Engineer: A tryptophan on one of the target's helices sits at the centre of this site, surrounded by nanobody side chains. The target is a polymerase beta nucleotidyltransferase domain-containing protein from Campylobacterales.

Target sequence: MLNKNEILDYLKTLKPSLEINGISKLGIFGSYAKDSADEQSDIDVCYETSERFIQSYKGWNAFVYLDENLRNKLSQKFDKKVDLFDLNSDAPLKPLIQREALYV

Starting nanobody: EVQLVESGGGVVQPGGSLRLSCAASGFTSSIPAGAWYRQAAGIERELIASIINGGTIDYVDSVKGRFTISRDNSENTMYLQMNSLRAEDTGLYYCARIENLGRITIYWGQGTLVTVSS

Computed backbone of the complex, before any changes:
């Protein structure tokens, strides 16, 4: 069964390109981060964008970049549903993510 | 099940107009962001128009002034009004949208064909 270390190792391979494009944090949270995942678990990824990213990927293009270069790459690699969470958002889930996230 | 269905494509003469619709089902929220793409034979799919809740609307230069993206949240539908159509506008037109702003997953329609020929 897929485990958190496999996911984190793959994220480490993606991180250099993502950082060049302005992704300042990258990690996992949720069931994989807590070692409570099962075969039906989704991969939950959190990320933080910098001002450089926002200036480079305006509007709709921000969603396209993240979908193509993060969500879909993980989904294809592990054959799992992947959800991305923006750490710059103001959402109820943010305090939980901040407590349990494992960053690469 | 989430679905996007395009409609409104067809055959039209140069200078004509068409209105494309993108109807969404299975979504629980209004349209936070969406886009139209087109794909001509033998080339990669091209973003032509986008709309984000809260204001930003963008167009590729080749359609500015001729195409208008809009949405109707009461019907959960996005539109592309295409005026002054040219032969170069021929292609398969796709709509896309995200589920919501805090969770990025892009959903795609299957496309509607637009043919501009005399």
């Amino acid at each position: 069964m897929l485990n958190k270390n496999e996911i984190l190792d793959y994220l480490k391979t993606l991180k250099p390109s993502l950082e060049i494009n302005g992704i300042s944090k990258l990690g996992i949270f949720g069931s994989y981060a807590k070692d409570s995942a099962d075969e039906q678990s989704d991969i939950d990824v959190c990320y933080e964008t910098s001002e450089r990213f926002i200036q480079s990927y305006k509007g709709w293009n921000a969603f396209v970049y993240l979908d193509e270069n993060l969500r879909n790459k993980l989904s294809q690699k592990f054959d799992k549903k992947v959800d991305l969470f923006d750490l710059n958002s103001d959402a109820p889930l943010k305090p939980l993510i901040q407590r349990e996230a494992l960053y690469v | 099940e989430v679905q996007l269905v395009e409609s409104g494509g067809g055959v039209v003469q140069p200078g004509g107009s068409l209105r494309l619709s993108c109807a969404a089902s299975g979504f629980t929220s209004s349209i936070p962001a969406g886009a139209w793409y087109r794909q001509a034979a033998g080339i990669e799919r091209e973003l032509i128009a986008s709309i984000i809740n809260g204001g930003t609307i963008d167009y590729v230069d080749s359609v500015k002034g001729r195409f208008t993206i809009s949405r109707d949240n009461s019907e959960n539908t996005m539109y592309l009004q295409m005026n002054s159509l040219r032969a170069e506008d021929t292609g398969l037109y796709y709509c896309a949208r995200i589920e919501n702003l805090g969770r990025i997953t892009i959903y795609w329609g299957q496309g509607t064909l637009v043919t501009v020929s005399s």

Analyst: That is target Trp60. Every structure and outcome here is predicted, and no binding has been measured. Numbering is sequential along each chain rather than by an antibody scheme. Mutated residues are always the binder's, and the residues they touch are the target's.

Engineer: What does Gly34Asp/Thr105Met do? Gly34 in CDR1 grazes Trp60, and Thr105 in CDR3 brushes Arg71, Val82 and Asp83.

Analyst: Predicted affinity decreases sharply, and the mutant has no reliable placement. A charge beside the enclosed tryptophan is probably costly, though the methionine may contribute.

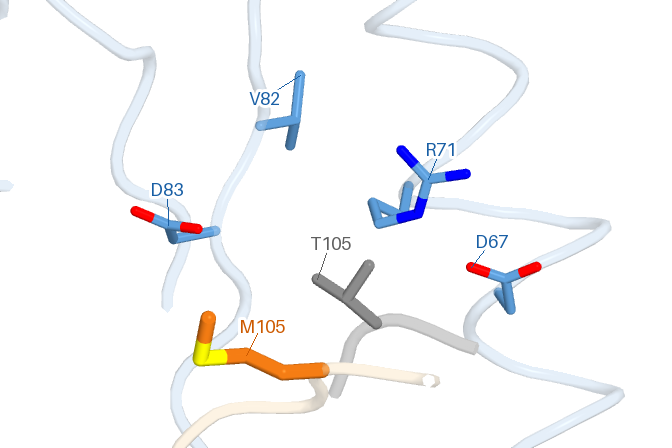
Thr105Met near target Arg71, Val82 and Asp83, with the old side chain gray, the new one orange and target residues blue. Each close-up shows one of several predicted models, with close polar atoms joined by dashes; the discussion ignores those that don't recur across predictions.

Engineer: Back on the starting design, what about Ala96Trp/Arg103Tyr in CDR3? Ala96 touches Trp60, while Arg103 rests against Asp83 in a salt bridge, near the like-charged Lys81.

Analyst: There is a large decrease in predicted affinity, with no dependable pose. Tryptophan may crowd target Trp60, and tyrosine cannot form the salt bridge.

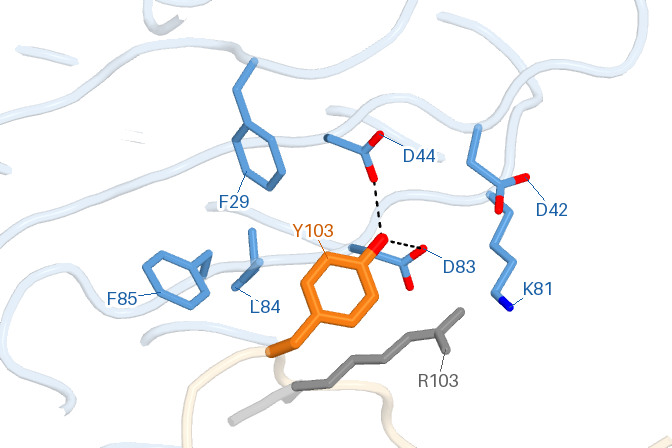
Arg103Tyr beside target Lys81 and Asp83.

Engineer: And Ala33Pro/Ile106Val? Ala33 in CDR1 meets Trp60 and Phe63; Ile106 in CDR3 touches both, plus Val64 and Asp67.

Analyst: Predicted affinity decreases. The new contacts are uncertain, but proline removes a backbone NH and might distort CDR1. This pair cannot separate its effect from the valine's.

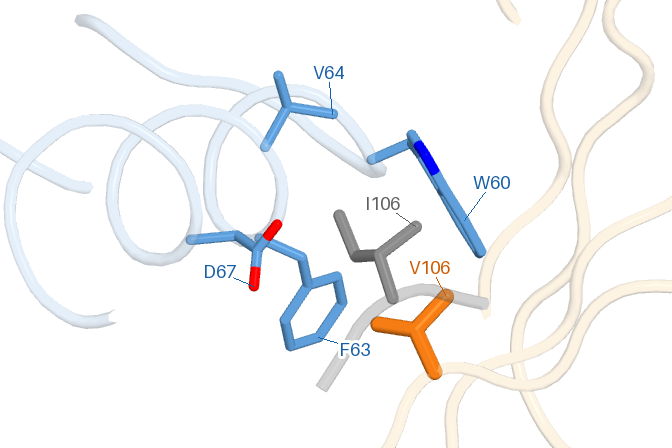
Ile106Val among target Trp60, Phe63, Val64 and Asp67.

Engineer: How does Ala35Met/Leu101Val fare? Ala35 in CDR1 lies against Trp60, and Leu101 in CDR3 hardly reaches Phe63.

Analyst: Predicted affinity decreases greatly, and no clear binding mode emerges. The long methionine plausibly takes space that target Trp60 needs.

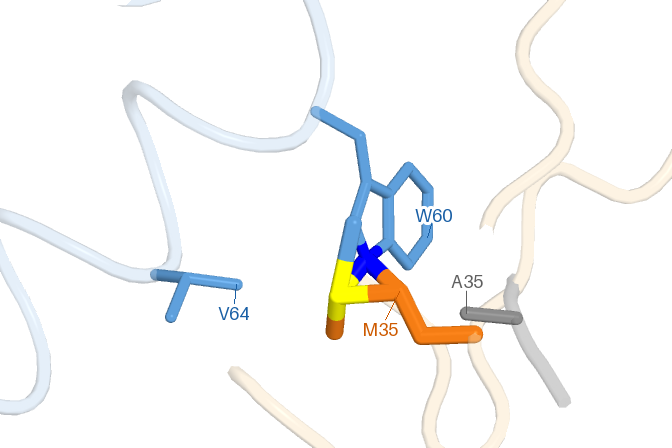
Ala35Met near target Trp60 and Val64.

Engineer: What about Ala35Val/Arg97Val? Ala35 contacts Trp60, which Arg97 in CDR3 only skims.

Analyst: Again predicted affinity decreases steeply, without a trustworthy pose. Even valine may be too bulky at 35, or Arg97 may support the loop's shape. The starting sequence remains the best design so far.

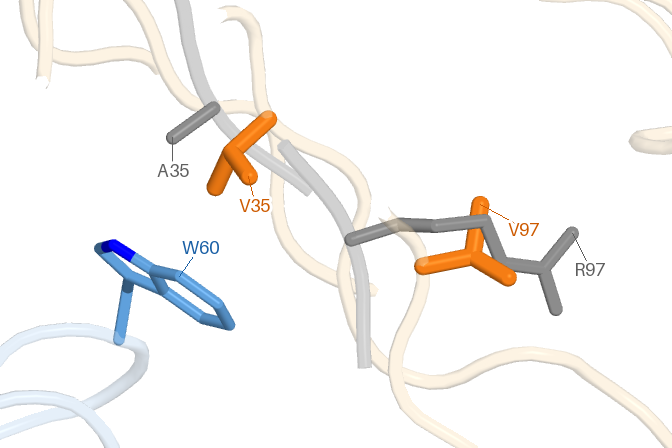
Ala35Val/Arg97Val around target Trp60.

Engineer: And Thr105Glu/Ile106Val? Thr105 lightly touches Arg71, Val82 and Asp83, while Ile106 covers Trp60, Phe63, Val64 and Asp67.

Analyst: Predicted affinity increases, and both mutations carry forward. Glu105 lies against target Arg71. Val106 touches Trp60 and Asp67, with a backbone hydrogen bond to the latter. Binder Arg103 loses its packing against Asp83 but keeps the salt bridge. Glutamate's negative charge probably suits Arg71, although neither mutation can be credited alone.

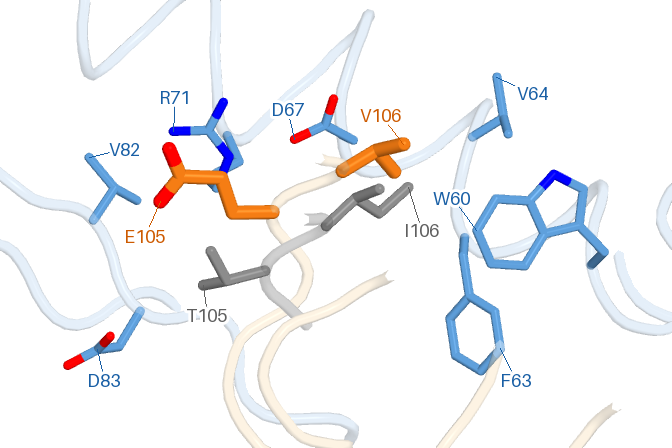
Thr105Glu/Ile106Val with target Trp60, Asp67 and Arg71.

Engineer: On that background, what does Ala33Trp/Arg103Tyr do? Ala33 touches Trp60 and Phe63, and Arg103 pairs with Asp83.

Analyst: It decreases predicted affinity heavily and leaves the placement unresolved. Crowding at 33 and the missing positive charge at 103 are both plausible causes.

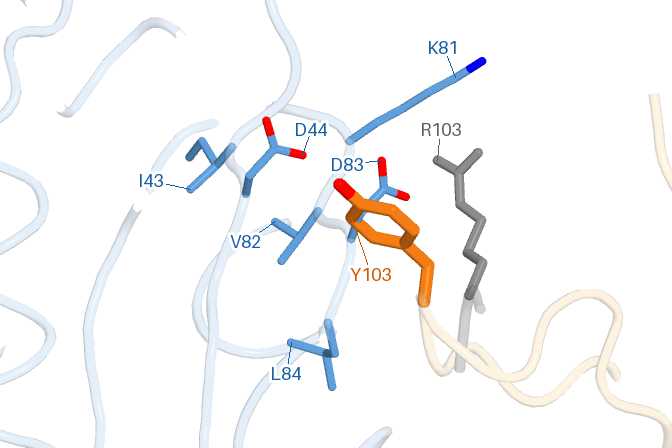
Arg103Tyr laid onto the earlier design's pose, near target Lys81 and Asp83.

Engineer: What about Leu101Gly/Ile104Val in CDR3? In the best design so far, Leu101 rests on Phe63, while Ile104 contacts Phe63 and Leu66 and has a backbone hydrogen bond to Arg71.

Analyst: Predicted affinity decreases. Gly101 makes no lasting contact, and Val104 touches Phe63, Leu66, Asp67 and Leu84 but lacks the hydrogen bond. That loss, reduced cover for target Phe63 or a floppier loop could be responsible.

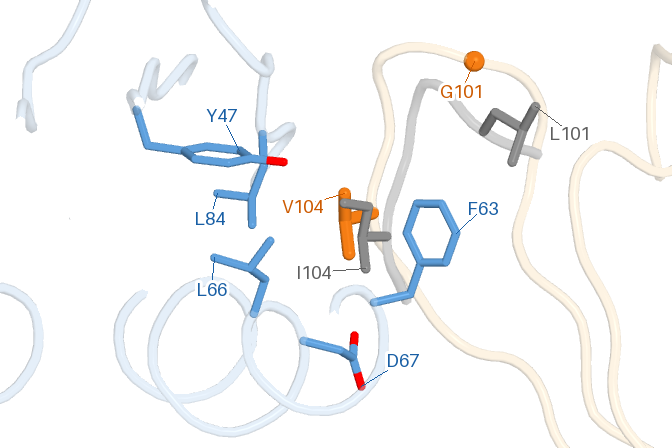
Leu101Gly/Ile104Val near target Phe63, Leu66, Asp67 and Leu84.

Engineer: And Ala35Leu/Val106Thr? Both old residues touch Trp60, and Val106 also meets Asp67.

Analyst: The decrease in predicted affinity is large, with no convincing complex. Leucine likely overfills position 35, while threonine brings a hydroxyl into a mostly nonpolar contact.

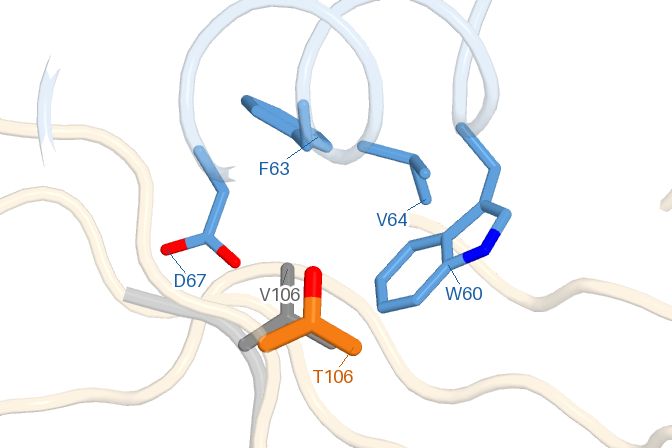
Val106Thr laid onto the earlier design's pose, near target Trp60 and Asp67.

Engineer: How about Ile52Tyr/Ile98Leu? Ile52 in CDR2 now touches Gly59 and Phe63; Ile98 in CDR3 touches Trp60 and Phe63.

Analyst: Predicted affinity increases, so both join Thr105Glu/Ile106Val in the best design so far. Tyr52 lies against Trp60 and Phe63 and hydrogen-bonds to the Trp60 backbone, while Leu98 keeps both aromatic partners.

Elsewhere in the binder, Gly34 gains a backbone hydrogen bond to Trp60, and Ala33 loses contact with Phe63. Framework Tyr37 trades its original Trp60 hydrogen bond for bonds to that residue's backbone and to target Asn61. Together, the mutations seem to seat the tryptophan with its polar groups better satisfied.

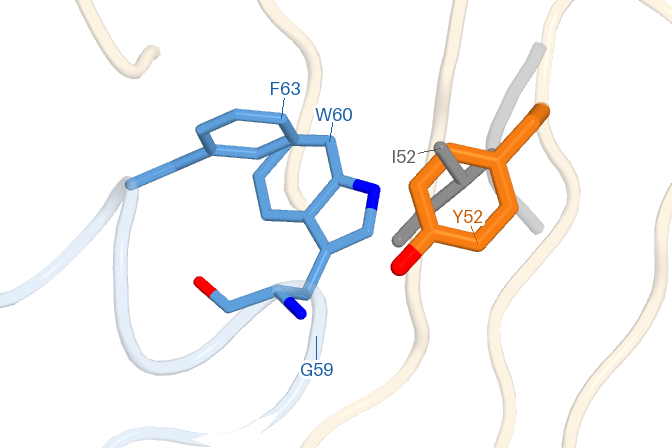
Ile52Tyr beside target Gly59, Trp60 and Phe63.

Engineer: From there, what does Ala33Asp/Arg103Asn do? Ala33 borders Trp60, and Arg103 bridges to Asp83.

Analyst: Predicted affinity decreases sharply, and the pose is uncertain. Aspartate may bury a charge beside the aromatic ring, and short, neutral asparagine cannot replace the ion pair.

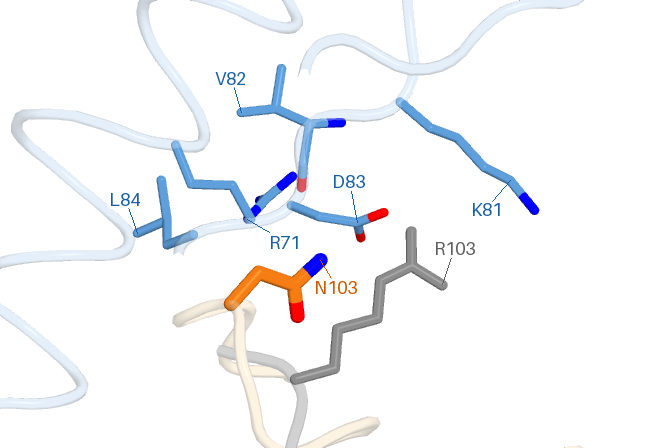
Arg103Asn laid onto the earlier design's pose, near target Lys81 and Asp83.

Engineer: And Arg103Gly/Val106Thr? Arg103 sits by Asp83 and Lys81, while Val106 now contacts Trp60, Phe63 and Asp67.

Analyst: This mutant shows a large decrease in predicted affinity and no settled placement. Any relief from repulsion by target Lys81 appears outweighed by the lost salt bridge, a looser loop or the added polarity at 106.

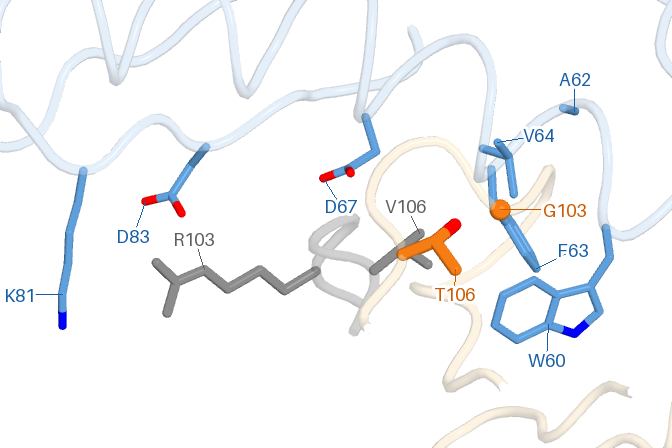
Arg103Gly/Val106Thr laid onto the earlier design's pose, with target Trp60, Asp67 and Asp83.

Engineer: What about Gly34Trp/Ile104Asp? Gly34 has its backbone hydrogen bond to Trp60, and Ile104 nestles among Phe63, Leu66, Asp67 and Leu84.

Analyst: Predicted affinity decreases greatly, with no reliable contacts to inspect. Tryptophan may not fit where glycine does, and aspartate seems poorly suited to a greasy patch bordered by another acid.

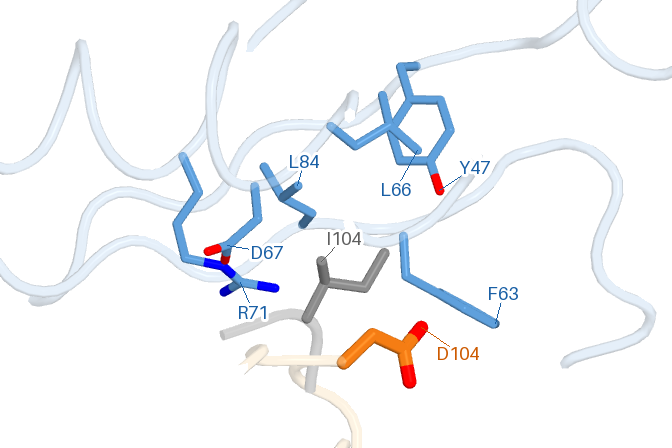
Ile104Asp among target Phe63, Leu66, Asp67 and Leu84.

Engineer: How does Arg97Gln/Leu98Val fare? Arg97 just grazes Trp60; Leu98 presses against Trp60 and Phe63.

Analyst: Predicted affinity decreases steeply. Both new residues keep the same partners, but binder Gly34 and Tyr37 lose their recently gained hydrogen bonds. Tyr37 returns to its earlier bond with Trp60, and binder Tyr52 picks up Gly59. The shorter valine or a change in loop support at 97 may shift how the tryptophan sits.

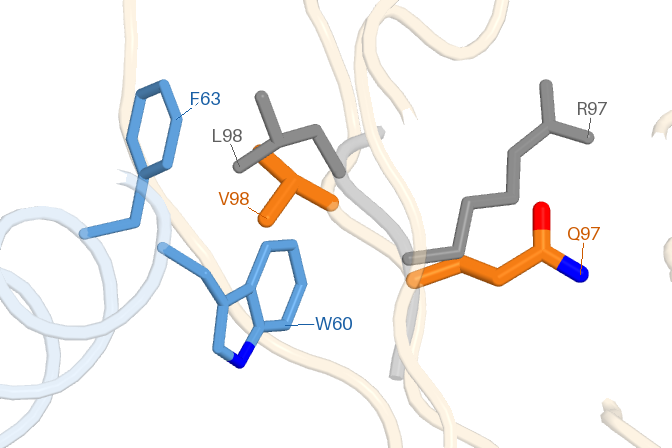
Arg97Gln/Leu98Val beside target Trp60 and Phe63.

Engineer: And Ala35Pro/Val106Glu? Ala35 touches Trp60, as does Val106, which also meets Phe63 and Asp67.

Analyst: A large decrease in predicted affinity follows, without a credible pose. Proline could disturb the backbone, and glutamate could be repelled by target Asp67.

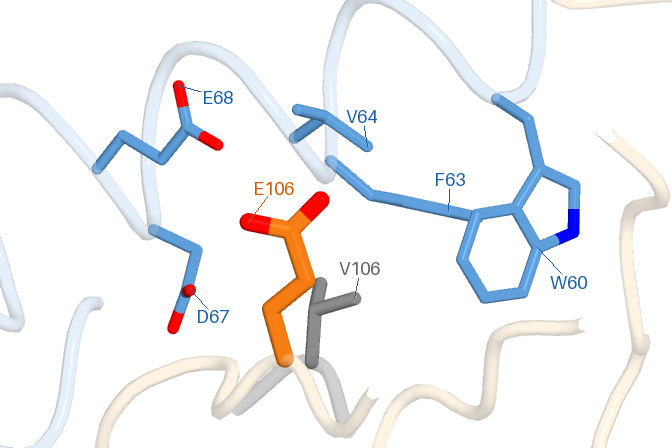
Val106Glu laid onto the earlier design's pose, near target Trp60, Asp67 and Glu68.

Engineer: What does Ala33Ile/Ala35Ile do? Both alanines lie against Trp60.

Analyst: Predicted affinity decreases sharply, and the binding mode is unclear. Isoleucine keeps these positions nonpolar, which suggests that size or branching is the problem at one or both.

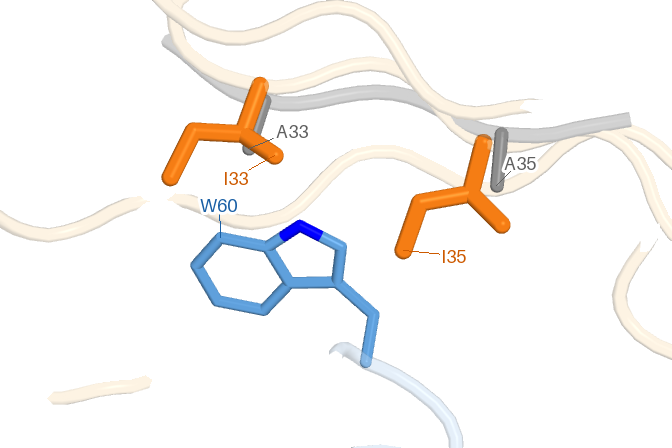
Ala33Ile/Ala35Ile around target Trp60.

Engineer: And Ala96Phe/Arg103Gln? Ala96 contacts Trp60, and Arg103 pairs with Asp83.

Analyst: Predicted affinity decreases heavily, with no dependable placement. Phenylalanine may compete for the tryptophan's space, while glutamine lacks the charge to pair with target Asp83.

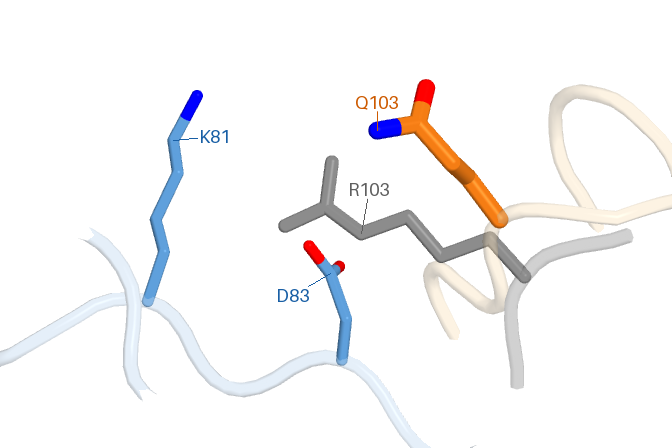
Arg103Gln laid onto the earlier design's pose, beside target Lys81 and Asp83.

Engineer: Which design is best overall?

Analyst: The one carrying Ile52Tyr/Ile98Leu/Thr105Glu/Ile106Val. Its predicted affinity increases greatly over the start, although the modelled interface is only moderately confident.

Final sequence: EVQLVESGGGVVQPGGSLRLSCAASGFTSSIPAGAWYRQAAGIERELIASIYNGGTIDYVDSVKGRFTISRDNSENTMYLQMNSLRAEDTGLYYCARLENLGRIEVYWGQGTLVTVSS

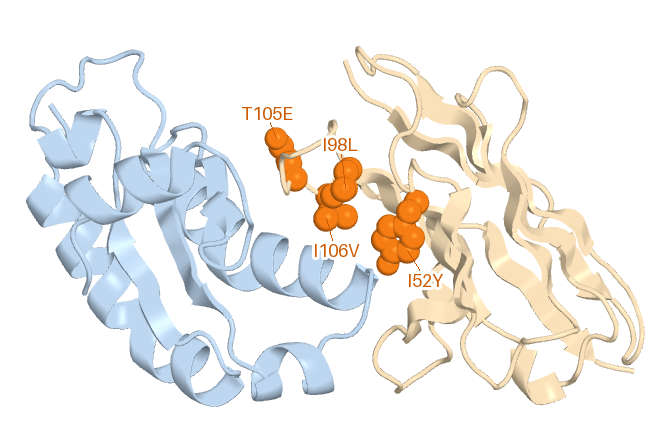
The final complex, with the target pale blue, the binder pale orange and side chains that differ from the start as orange spheres.

Engineer: So what does this target want from a binder?

Analyst: The predictions favor a pocket with room for target Trp60. Small binder residues Ala33, Gly34, Ala35 and Ala96 line it along with Leu47 and Ser50, while Tyr52, Leu98 and Val106 cover both Trp60 and Phe63. The binder's Tyr37, Tyr52 and Gly34 backbone supply hydrogen bonds.

Around that pocket, they favor hydrophobic Ile104 against target Phe63, Leu66 and Leu84, and complementary charges: binder Arg103 with target Asp83, Glu105 by target Arg71, and framework Arg45 with target Glu68.

They disfavor bulk, charge or proline at the small pocket positions, polar side chains at 104 and 106, shorter ones at 98 and 101, and replacing Arg97 or Arg103. Because the mutations come in pairs, each single-position preference remains an inference.